# Substitutions in an antibody Fv modelled against archaeal YciH

The starting design is an antibody Fv directed at the stress response translation initiation inhibitor YciH from Archaea.

Target sequence: MEMRRFGKPTTVVEGLKMSERDLHELARKMKKGLAAGGTVKDGIILLQGDHRENAAKILVESGFSQGSIEIL

Starting design: VH: QVQLVQSGAEVKKPGASVKVSCKAFGYTFTSYVYHWVRQAPGQGLEWVGWINPIIGITNYAQKFQGRVTMTRDTSISTAYMELSRLRSDDTAVYYCARWDAKLDAFDIWGQGTMVTVSS VL: DIQMTQSPSSVSASVGDRVTIACRASESIRKYVNWYQQRPGKAPQLLIYAASTLQSGVPSRFSGSGSGTDFTLTINSLQPEDFATYYCQQFYSTSLTFGGGTKLEIK

Co-folded model of the target and the binder:
């Protein structure tokens, strides 16, 4: 995949009702598990690349029910 | 063999806190997420929240946000729920239960811990 | 929060009867419903998950059905050990909720 600075693929994880500390812990788990860069901004986890399916698996492993997860 | 064993009954006064423990036996503690569910006398089940035992993240029902704290100690395979600023309507049996992500359901429940809050 | 409304709140029945318990969600939740059985003085036990799948060890006289907003638990040929309270539970949202329960009493 060729990536330009503008418009590069990004996985957005949103709708999380968590403390800032817990968001950073979850983001750290996701970055490690996906071998991906990323950040937390405004209650949203941003991950470099298209990791939507594997990120959903990490959410389930982290405690979120499968029914509460929507891949768009 | 596979079971969750909770701490004993507690009697508390309004304004106090209570901490209930839930110890896992017969399986790998960190393979599951632990939930807490309460039941007031003669009433239905009410979900309180969950904790992931590996990374310690939590998810609380809105009603309990600010009053509940869930923790764990993986070295003794134990999950905890602490509820603060108790009031009489917190009187309930508090259950821990593990969430089986393959089923998306609670497959093992603790025996429950009665917490009584009275003046 | 998604509200789960169970009906009836109680039912009186005899051994051998067929009983149907209903659970309605306040919004469509696909098949993300579980059913639990609670005998007096005991912790709940998983009966059915994903609306219709029986947990291991659950007798075949139990069945679950439904999708969207309307779900049912059916018990064919009631046995003495089936007199308990039954709860539906949704896992569609991040905030789990239970129905109010249906108490199944003998006669």
């Amino acid at each position: 995949m060729e990536m330009r600075r503008f418009g590069k693929p990004t996985t957005v994880v949103e709708g999380l009702k968590m403390s800032e500390r817990d968001l950073h812990e979850l983001a750290r788990k996701m970055k490690k598990g996906l071998a991906a860069g990323g950040t937390v901004k405004d209650g949203i986890i941003l991950l470099q690349g298209d990791h939507r399916e594997n990120a959903a698996k990490i959410l389930v492993e982290s405690g979120f029910s499968q029914g509460s997860i929507e891949i768009l | 063999q596979v079971q969750l064993v909770q701490s004993g009954a507690e009697v508390k006064k309004p304004g106090a806190s209570v901490k209930v423990s839930c110890k896992a036996f017969g399986y790998t503690f960190t393979s599951y997420v632990y939930h807490w569910v309460r039941q007031a006398p003669g009433q239905g089940l009410e979900w309180v929240g969950w904790i992931n035992p590996i990374i310690g993240i939590t998810n609380y029902a809105q009603k309990f946000q600010g009053r509940v704290t869930m923790t764990r100690d993986t070295s003794i395979s134990t999950a905890y729920m602490e509820l603060s600023r108790l009031r009489s309507d917190d009187t309930a049996v508090y259950y821990c239960a593990r969430w089986d992500a393959k089923l998306d359901a609670f497959d093992i429940w603790g025996q429950g811990t009665m917490v009584t809050v009275s003046s | 929060d998604i509200q789960m409304t169970q009906s009836p709140s109680s039912v009186s029945a005899s051994v051998g009867d067929r009983v149907t318990i209903a659970c309605r969600a306040s919004e469509s939740i696909r098949k993300y419903v579980n059913w639990y059985q609670q005998r007096p003085g005991k912790a709940p036990q998983l009966l059915i998950y994903a609306a219709s799948t029986l947990q291991s060890g659950v007798p075949s006289r139990f069945s679950g059905s439904g999708s969207g907003t309307d779900f049912t638990l059916t018990i064919n040929s009631l046995q003495p050990e089936d007199f308990a309270t039954y709860y539906c539970q949704q896992f569609y949202s991040t905030s789990l909720t239970f129905g109010g329960g249906t108490k199944l009493e003998i006669k």

Binder residues carry the prefix H: or L: for the heavy or light chain, and target residues have none. Numbering runs sequentially along each chain and follows no antibody scheme. All structures and effects on binding are computed, not measured.

The Fv sits over the target segment from E61 to G67. H:V33 and H:W50 lie against G63, H:W50 and L:T94 meet F64, and H:W99, H:D104, L:Y32 and L:F91 surround S65 to G67. CDR-H2 also reaches a second patch, comprising M18 and the helical residues D22 and K29. Each step is compared with the working design, the best variant up to that point.

## H:N52->S

H:N52->S is expected to reduce affinity. In CDR-H2, the asparagine rests on S62 and hydrogen-bonds to the backbone of E61 and S62. Serine may be too short to make these bonds, but the variant has no reliable pose to confirm this. H:N52 stays.

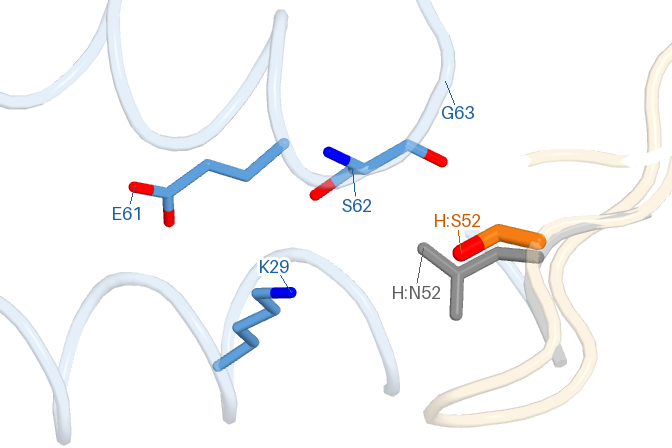
H:N52->S is overlaid on the earlier pose near K29, E61, S62 and G63, with the old side chain gray, the new one orange and target residues blue. Here and below, any dashes link polar atoms that lie close in one sampled model; the text goes by what most predictions agree on, which may be fewer bonds.

## H:N52->K

H:N52->K is also expected to reduce affinity and is set aside. This complex cannot be modelled with confidence either. Since both a shorter and a longer polar side chain fall behind, the target backbone probably suits the particular reach and geometry of the asparagine amide.

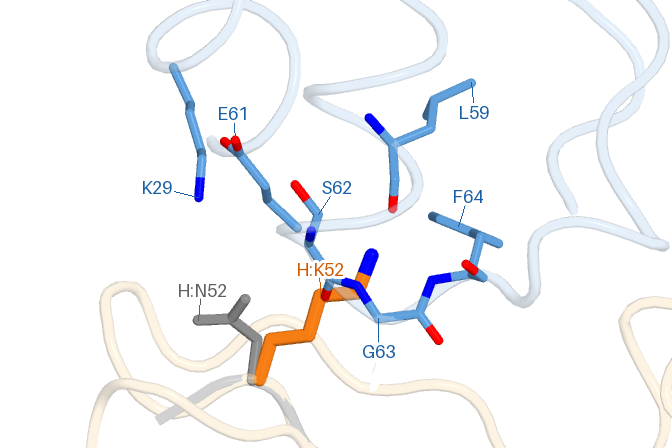
H:N52->K is overlaid on the earlier pose near K29, E61, S62 and F64.

## H:I57->H

The substitution H:I57->H is expected to reduce affinity. The CDR-H2 isoleucine lies against M18 and D22, and a flat, more polar ring may fit less well beside the methionine. The variant's placement is uncertain, and isoleucine is retained.

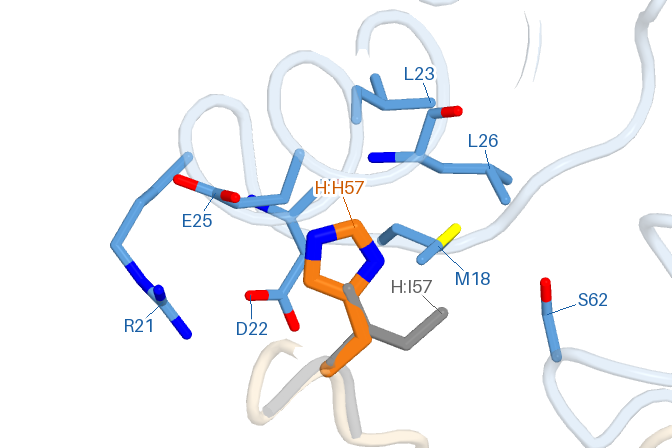
H:I57->H is superimposed on the earlier pose beside M18, D22 and L26.

## H:D104->Q

H:D104->Q is expected to enhance affinity and enters the working design. Both CDR-H3 side chains touch Q66 and hydrogen-bond to its backbone, although the longer, neutral glutamine may do so more comfortably.

Changes elsewhere could also contribute. The backbones of L:F91 and L:S93 gain bonds to G67 and S65, respectively. Meanwhile H:N52 loses its bond to E61, L:F91 its packing against S65, and L:T94 its contact with F64.

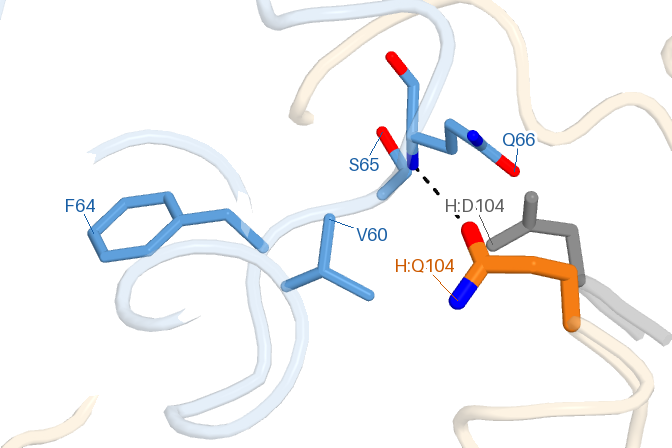
H:D104->Q is shown with V60, F64, S65 and Q66.

## L:Y92->K

In CDR-L3, L:Y92->K is expected to enhance affinity and is carried forward. The main-chain hydrogen bond with S68 persists, and lysine adds contact with G67, while L:T94 stops packing against S68. A flexible chain plausibly settles against the small glycine more easily than a rigid ring does.

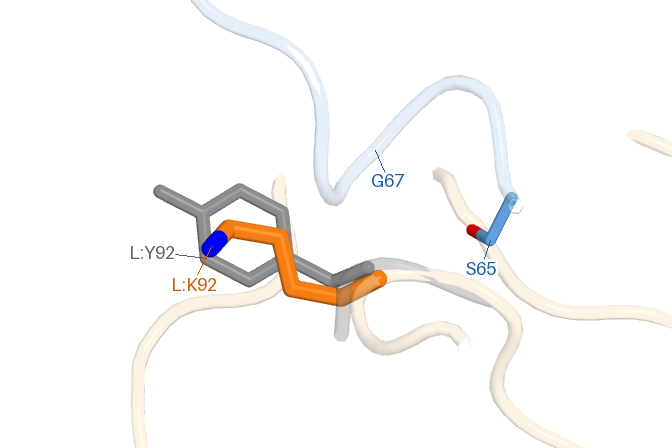
L:Y92->K appears beside S65 and G67.

## H:T58->I

H:T58->I leaves predicted affinity about the same. Either residue bonds to D22 through its own backbone, which may explain why the threonine hydroxyl is dispensable at this CDR-H2 position. The working design keeps threonine.

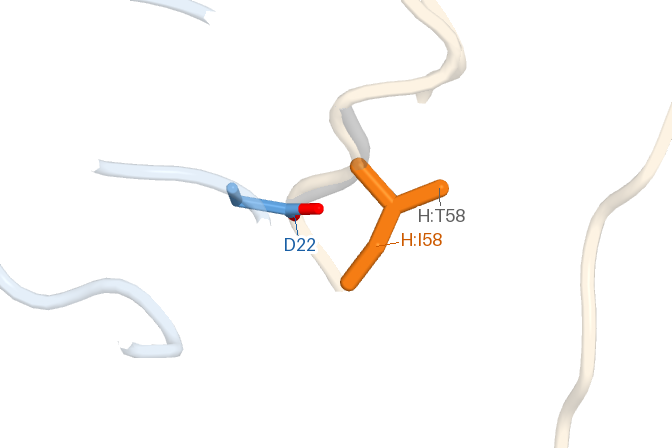
H:T58->I is shown next to D22.

## H:Q104->N

Shortening the amide side chain with H:Q104->N is expected to reduce affinity sharply. Asparagine still hydrogen-bonds to Q66, but loses glutamine's packing and its bond to the Q66 backbone. A new bond from H:W50 to the G63 backbone does not compensate. The equally short aspartate makes both of the lost contacts, so the way Q66 is engaged seems to matter more than length alone. Glutamine stays.

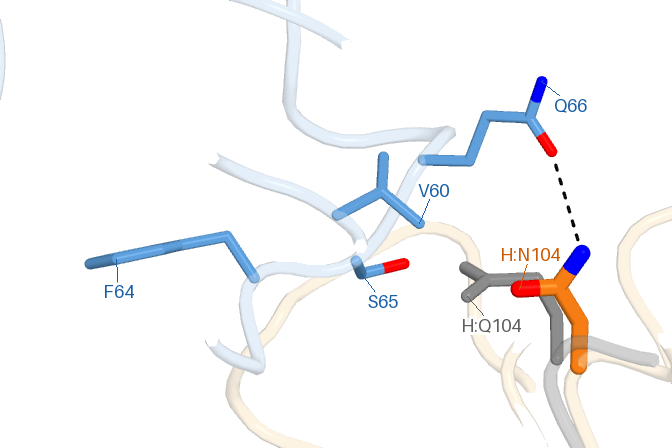
H:Q104->N is drawn with V60, F64, S65 and Q66.

## H:T58->E

H:T58->E is expected to reduce affinity and is not kept. The backbone bond to D22 survives, but the new carboxylate sits close to that of the aspartate. Because neutral threonine and isoleucine perform alike, charge repulsion is the likely cause.

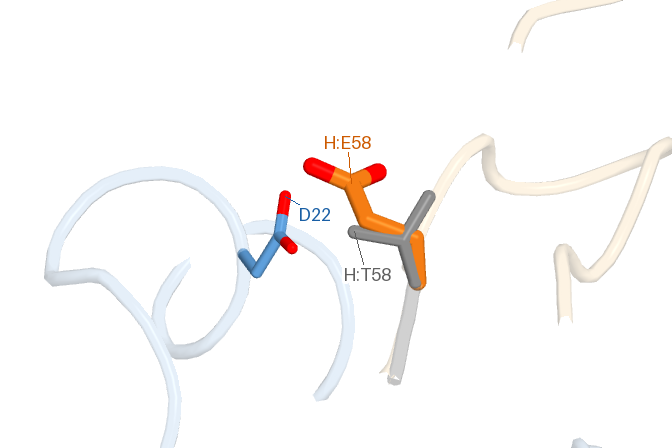
H:T58->E is shown next to D22.

## H:I55->N

A large reduction in affinity is expected from H:I55->N. In the working design, this CDR-H2 isoleucine rests on the helical residues L26 and K29. Asparagine only grazes E25 and K29, and the binder shifts. Leucine and the hydrocarbon stem of lysine form a nonpolar surface that probably suits a small amide poorly. Isoleucine remains.

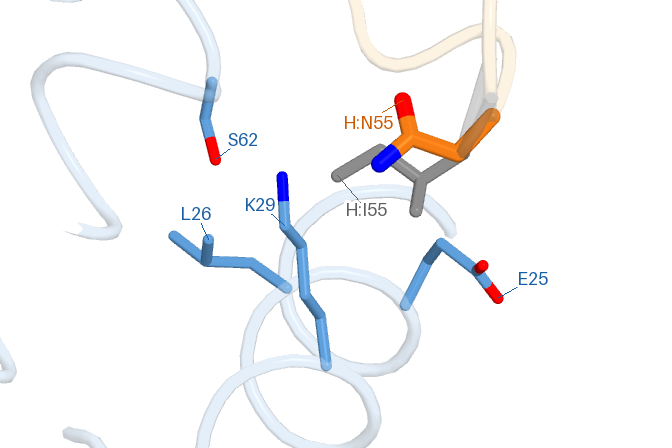
H:I55->N appears with E25, L26, K29 and S62.

## L:T94->Y

L:T94->Y is expected to enhance affinity and joins the working design. The CDR-L3 threonine touches F64 and hydrogen-bonds to S68 and the S65 backbone. Tyrosine gives up those bonds but keeps the F64 contact and extends to K17, lying against it and bonding to its backbone. The added reach and surface apparently outweigh the loss.

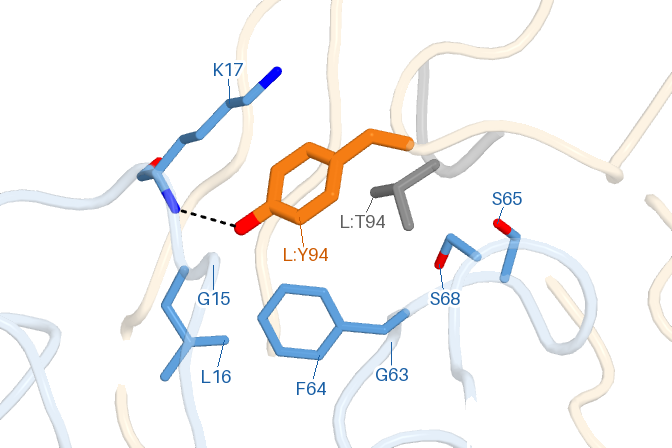
L:T94->Y is shown among K17, F64, S65 and S68.

## H:I55->R

H:I55->R is expected to reduce affinity greatly, so isoleucine stays. No dependable pose emerges, but arginine would bring bulk and positive charge to the site on L26 and K29. Together with the asparagine result, this suggests a preference for a nonpolar side chain.

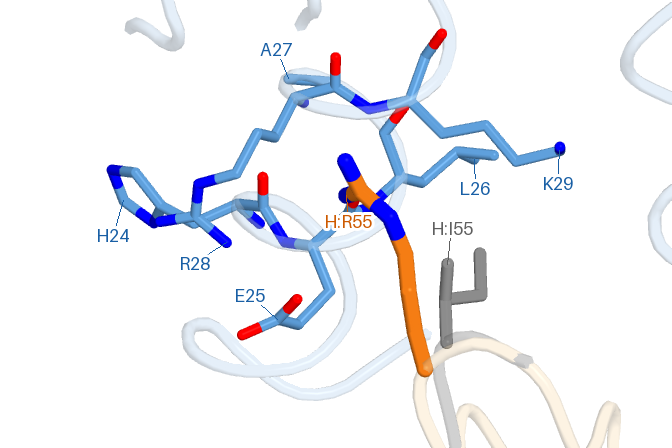
H:I55->R is overlaid on the earlier pose near E25, L26, R28 and K29.

## H:I57->Y

With H:I57->Y, affinity is expected to fall steeply. Tyrosine preserves the M18 and D22 contacts, adds F64 and bonds to the S62 backbone. However, H:I55 loses K29, H:T58 loses its bond to D22, and L:Y94 loses its bond to K17. The larger ring seems to gain local contacts at the expense of the wider interface, and it is not adopted.

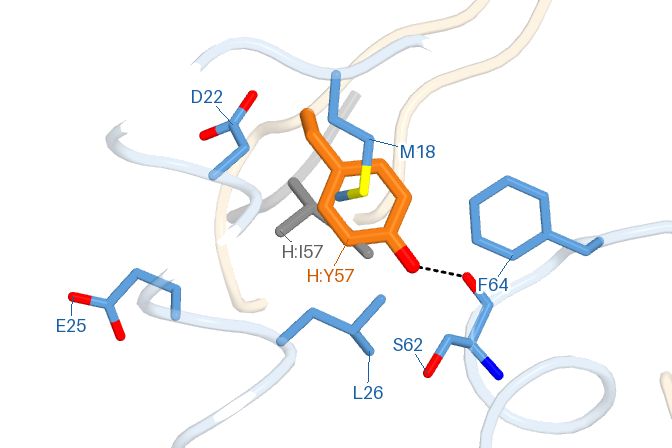
H:I57->Y is drawn with M18, D22, S62 and F64.

## H:I57->R

H:I57->R is likewise expected to reduce affinity strongly. Although the acidic D22 is nearby, there is no trustworthy pose to support a salt bridge. Histidine, tyrosine and arginine all trail isoleucine, which suggests that the site at M18 and D22 suits a compact aliphatic residue. H:I57 is retained.

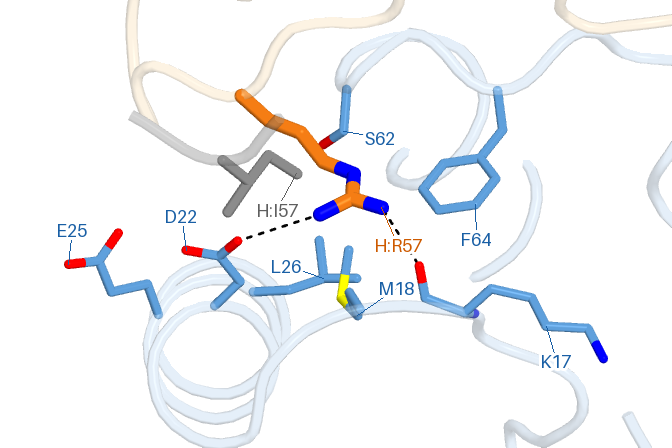
H:I57->R is shown near M18, D22, E25 and F64.

## L:F91->V and L:Y94->N

Together, L:F91->V and L:Y94->N are expected to enhance affinity, and both are carried forward. The backbone bond at position L:91 moves from G67 to S65. L:N94 gives up tyrosine's contacts with K17 and F64 for hydrogen bonds to S65, its backbone, and S68. L:Y32 also gains contact with Q66.

The smaller side chains may let CDR-L3 form a better polar network around the two serines. Neither substitution is tested alone, so the gain belongs to the pair.

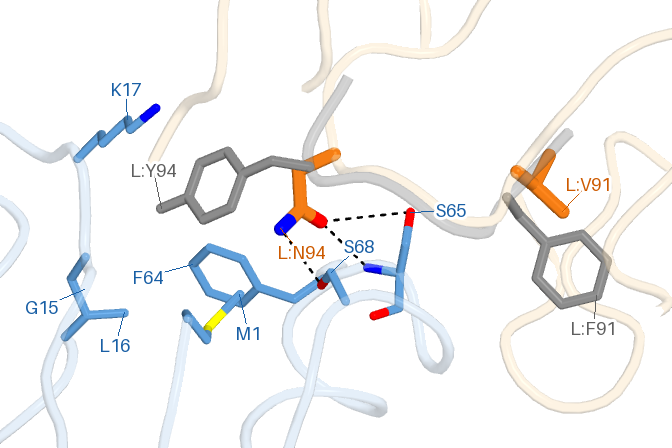
L:F91->V and L:Y94->N appear with K17, F64, S65 and S68.

## L:V91->H

L:V91->H is expected to reduce affinity. The backbone bond to S65 disappears, and histidine makes only glancing contact with S65 and G67. The side chain here may influence how the main chain meets the target. Valine stays.

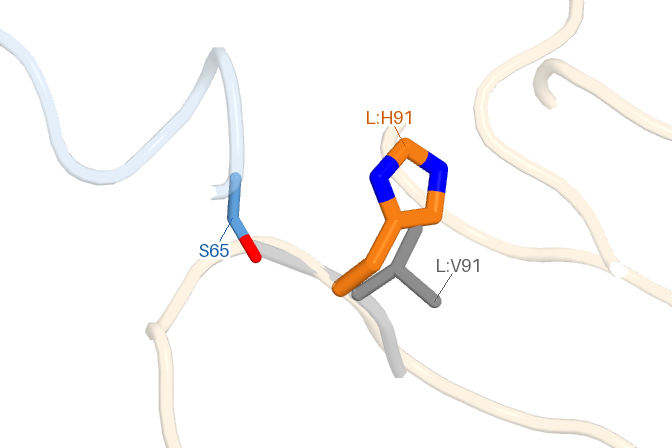
L:V91->H is shown beside S65.

## H:L103->K

No appreciable change in affinity is expected from H:L103->K. Neither residue makes lasting contact with the target from this CDR-H3 position, which fits the tolerance for a new charge. Leucine is kept.

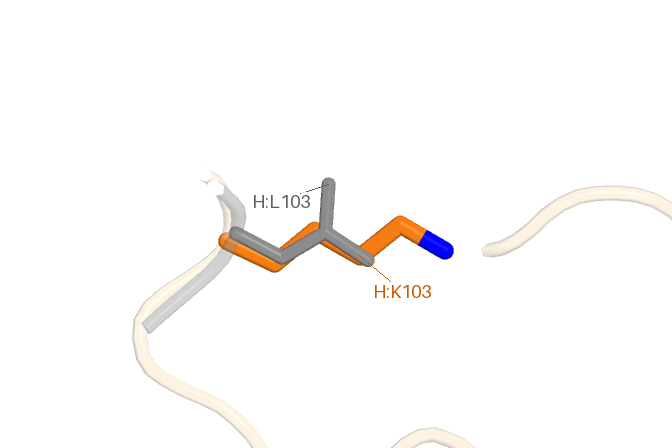
H:L103->K is shown with no target residue close enough to draw.

## L:S93->A

Predicted affinity is essentially unchanged by L:S93->A. The bond to S65 comes from the binder's backbone and survives with alanine, so the hydroxyl appears to add little. Serine remains.

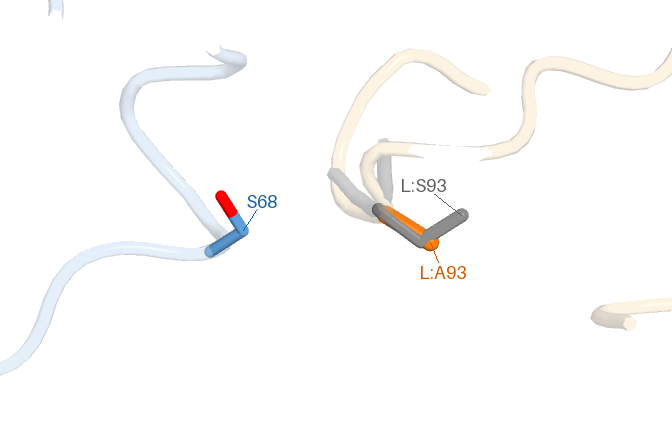
L:S93->A is drawn near S68.

## L:R30->H

L:R30->H is expected to leave affinity much as it is. This CDR-L1 position has no persistent target contact with either side chain, and the working design retains arginine.

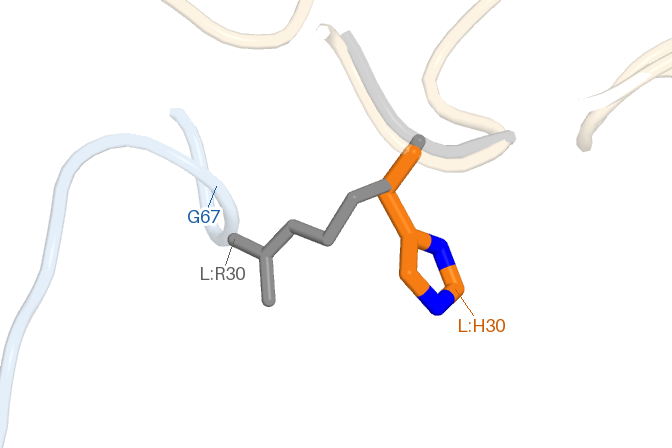
L:R30->H appears near G67.

## The final design: H:D104->Q, L:F91->V, L:Y92->K and L:T94->N

The best design in the series is: VH: QVQLVQSGAEVKKPGASVKVSCKAFGYTFTSYVYHWVRQAPGQGLEWVGWINPIIGITNYAQKFQGRVTMTRDTSISTAYMELSRLRSDDTAVYYCARWDAKLQAFDIWGQGTMVTVSS VL: DIQMTQSPSSVSASVGDRVTIACRASESIRKYVNWYQQRPGKAPQLLIYAASTLQSGVPSRFSGSGSGTDFTLTINSLQPEDFATYYCQQVKSNSLTFGGGTKLEIK

Its four substitutions together are expected to enhance affinity greatly over the start, and its interface is modelled with confidence.

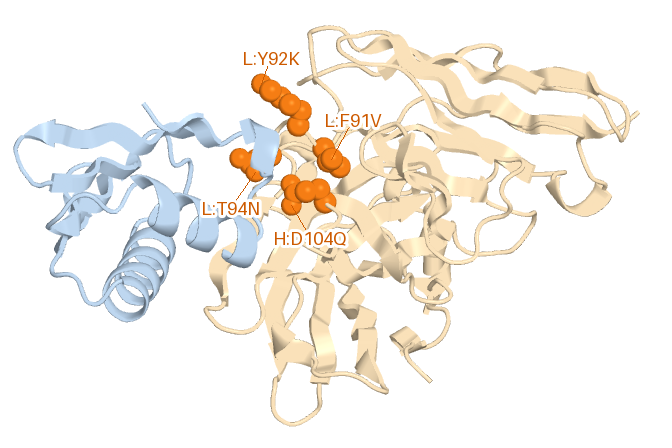
The final complex shows the target in pale blue and the binder in pale orange, with side chains that differ from the start as orange spheres.

## What the predictions favor against YciH

In CDR-H2, the predictions favor compact nonpolar side chains, with H:I55 against L26 and K29 and H:I57 against M18, D22 and F64. They favor specific amides where the target offers its backbone, with H:N52 at S62 and H:Q104 at Q66. H:V33, H:W50, H:A101 and L:Y32 supply further packing, although their preferences are untested.

Along S65 to S68, CDR-L3 works largely through hydrogen bonds, many from its own main chain. The preferred combination is a small L:V91 paired with a polar L:N94, plus a flexible L:K92 against G67. Substitutions away from the interface, at H:103 and L:30, make little difference, as do the neutral replacements that keep the backbone bonds at H:58 and L:93.

The predictions argue against polar or charged residues at H:55, rings or arginine at H:57, and an acidic residue at H:58 beside D22. They also disfavor serine or lysine at H:52, asparagine at H:104 and histidine at L:91. Extra contacts at one position can come with a worse predicted result when the rest of the interface loosens.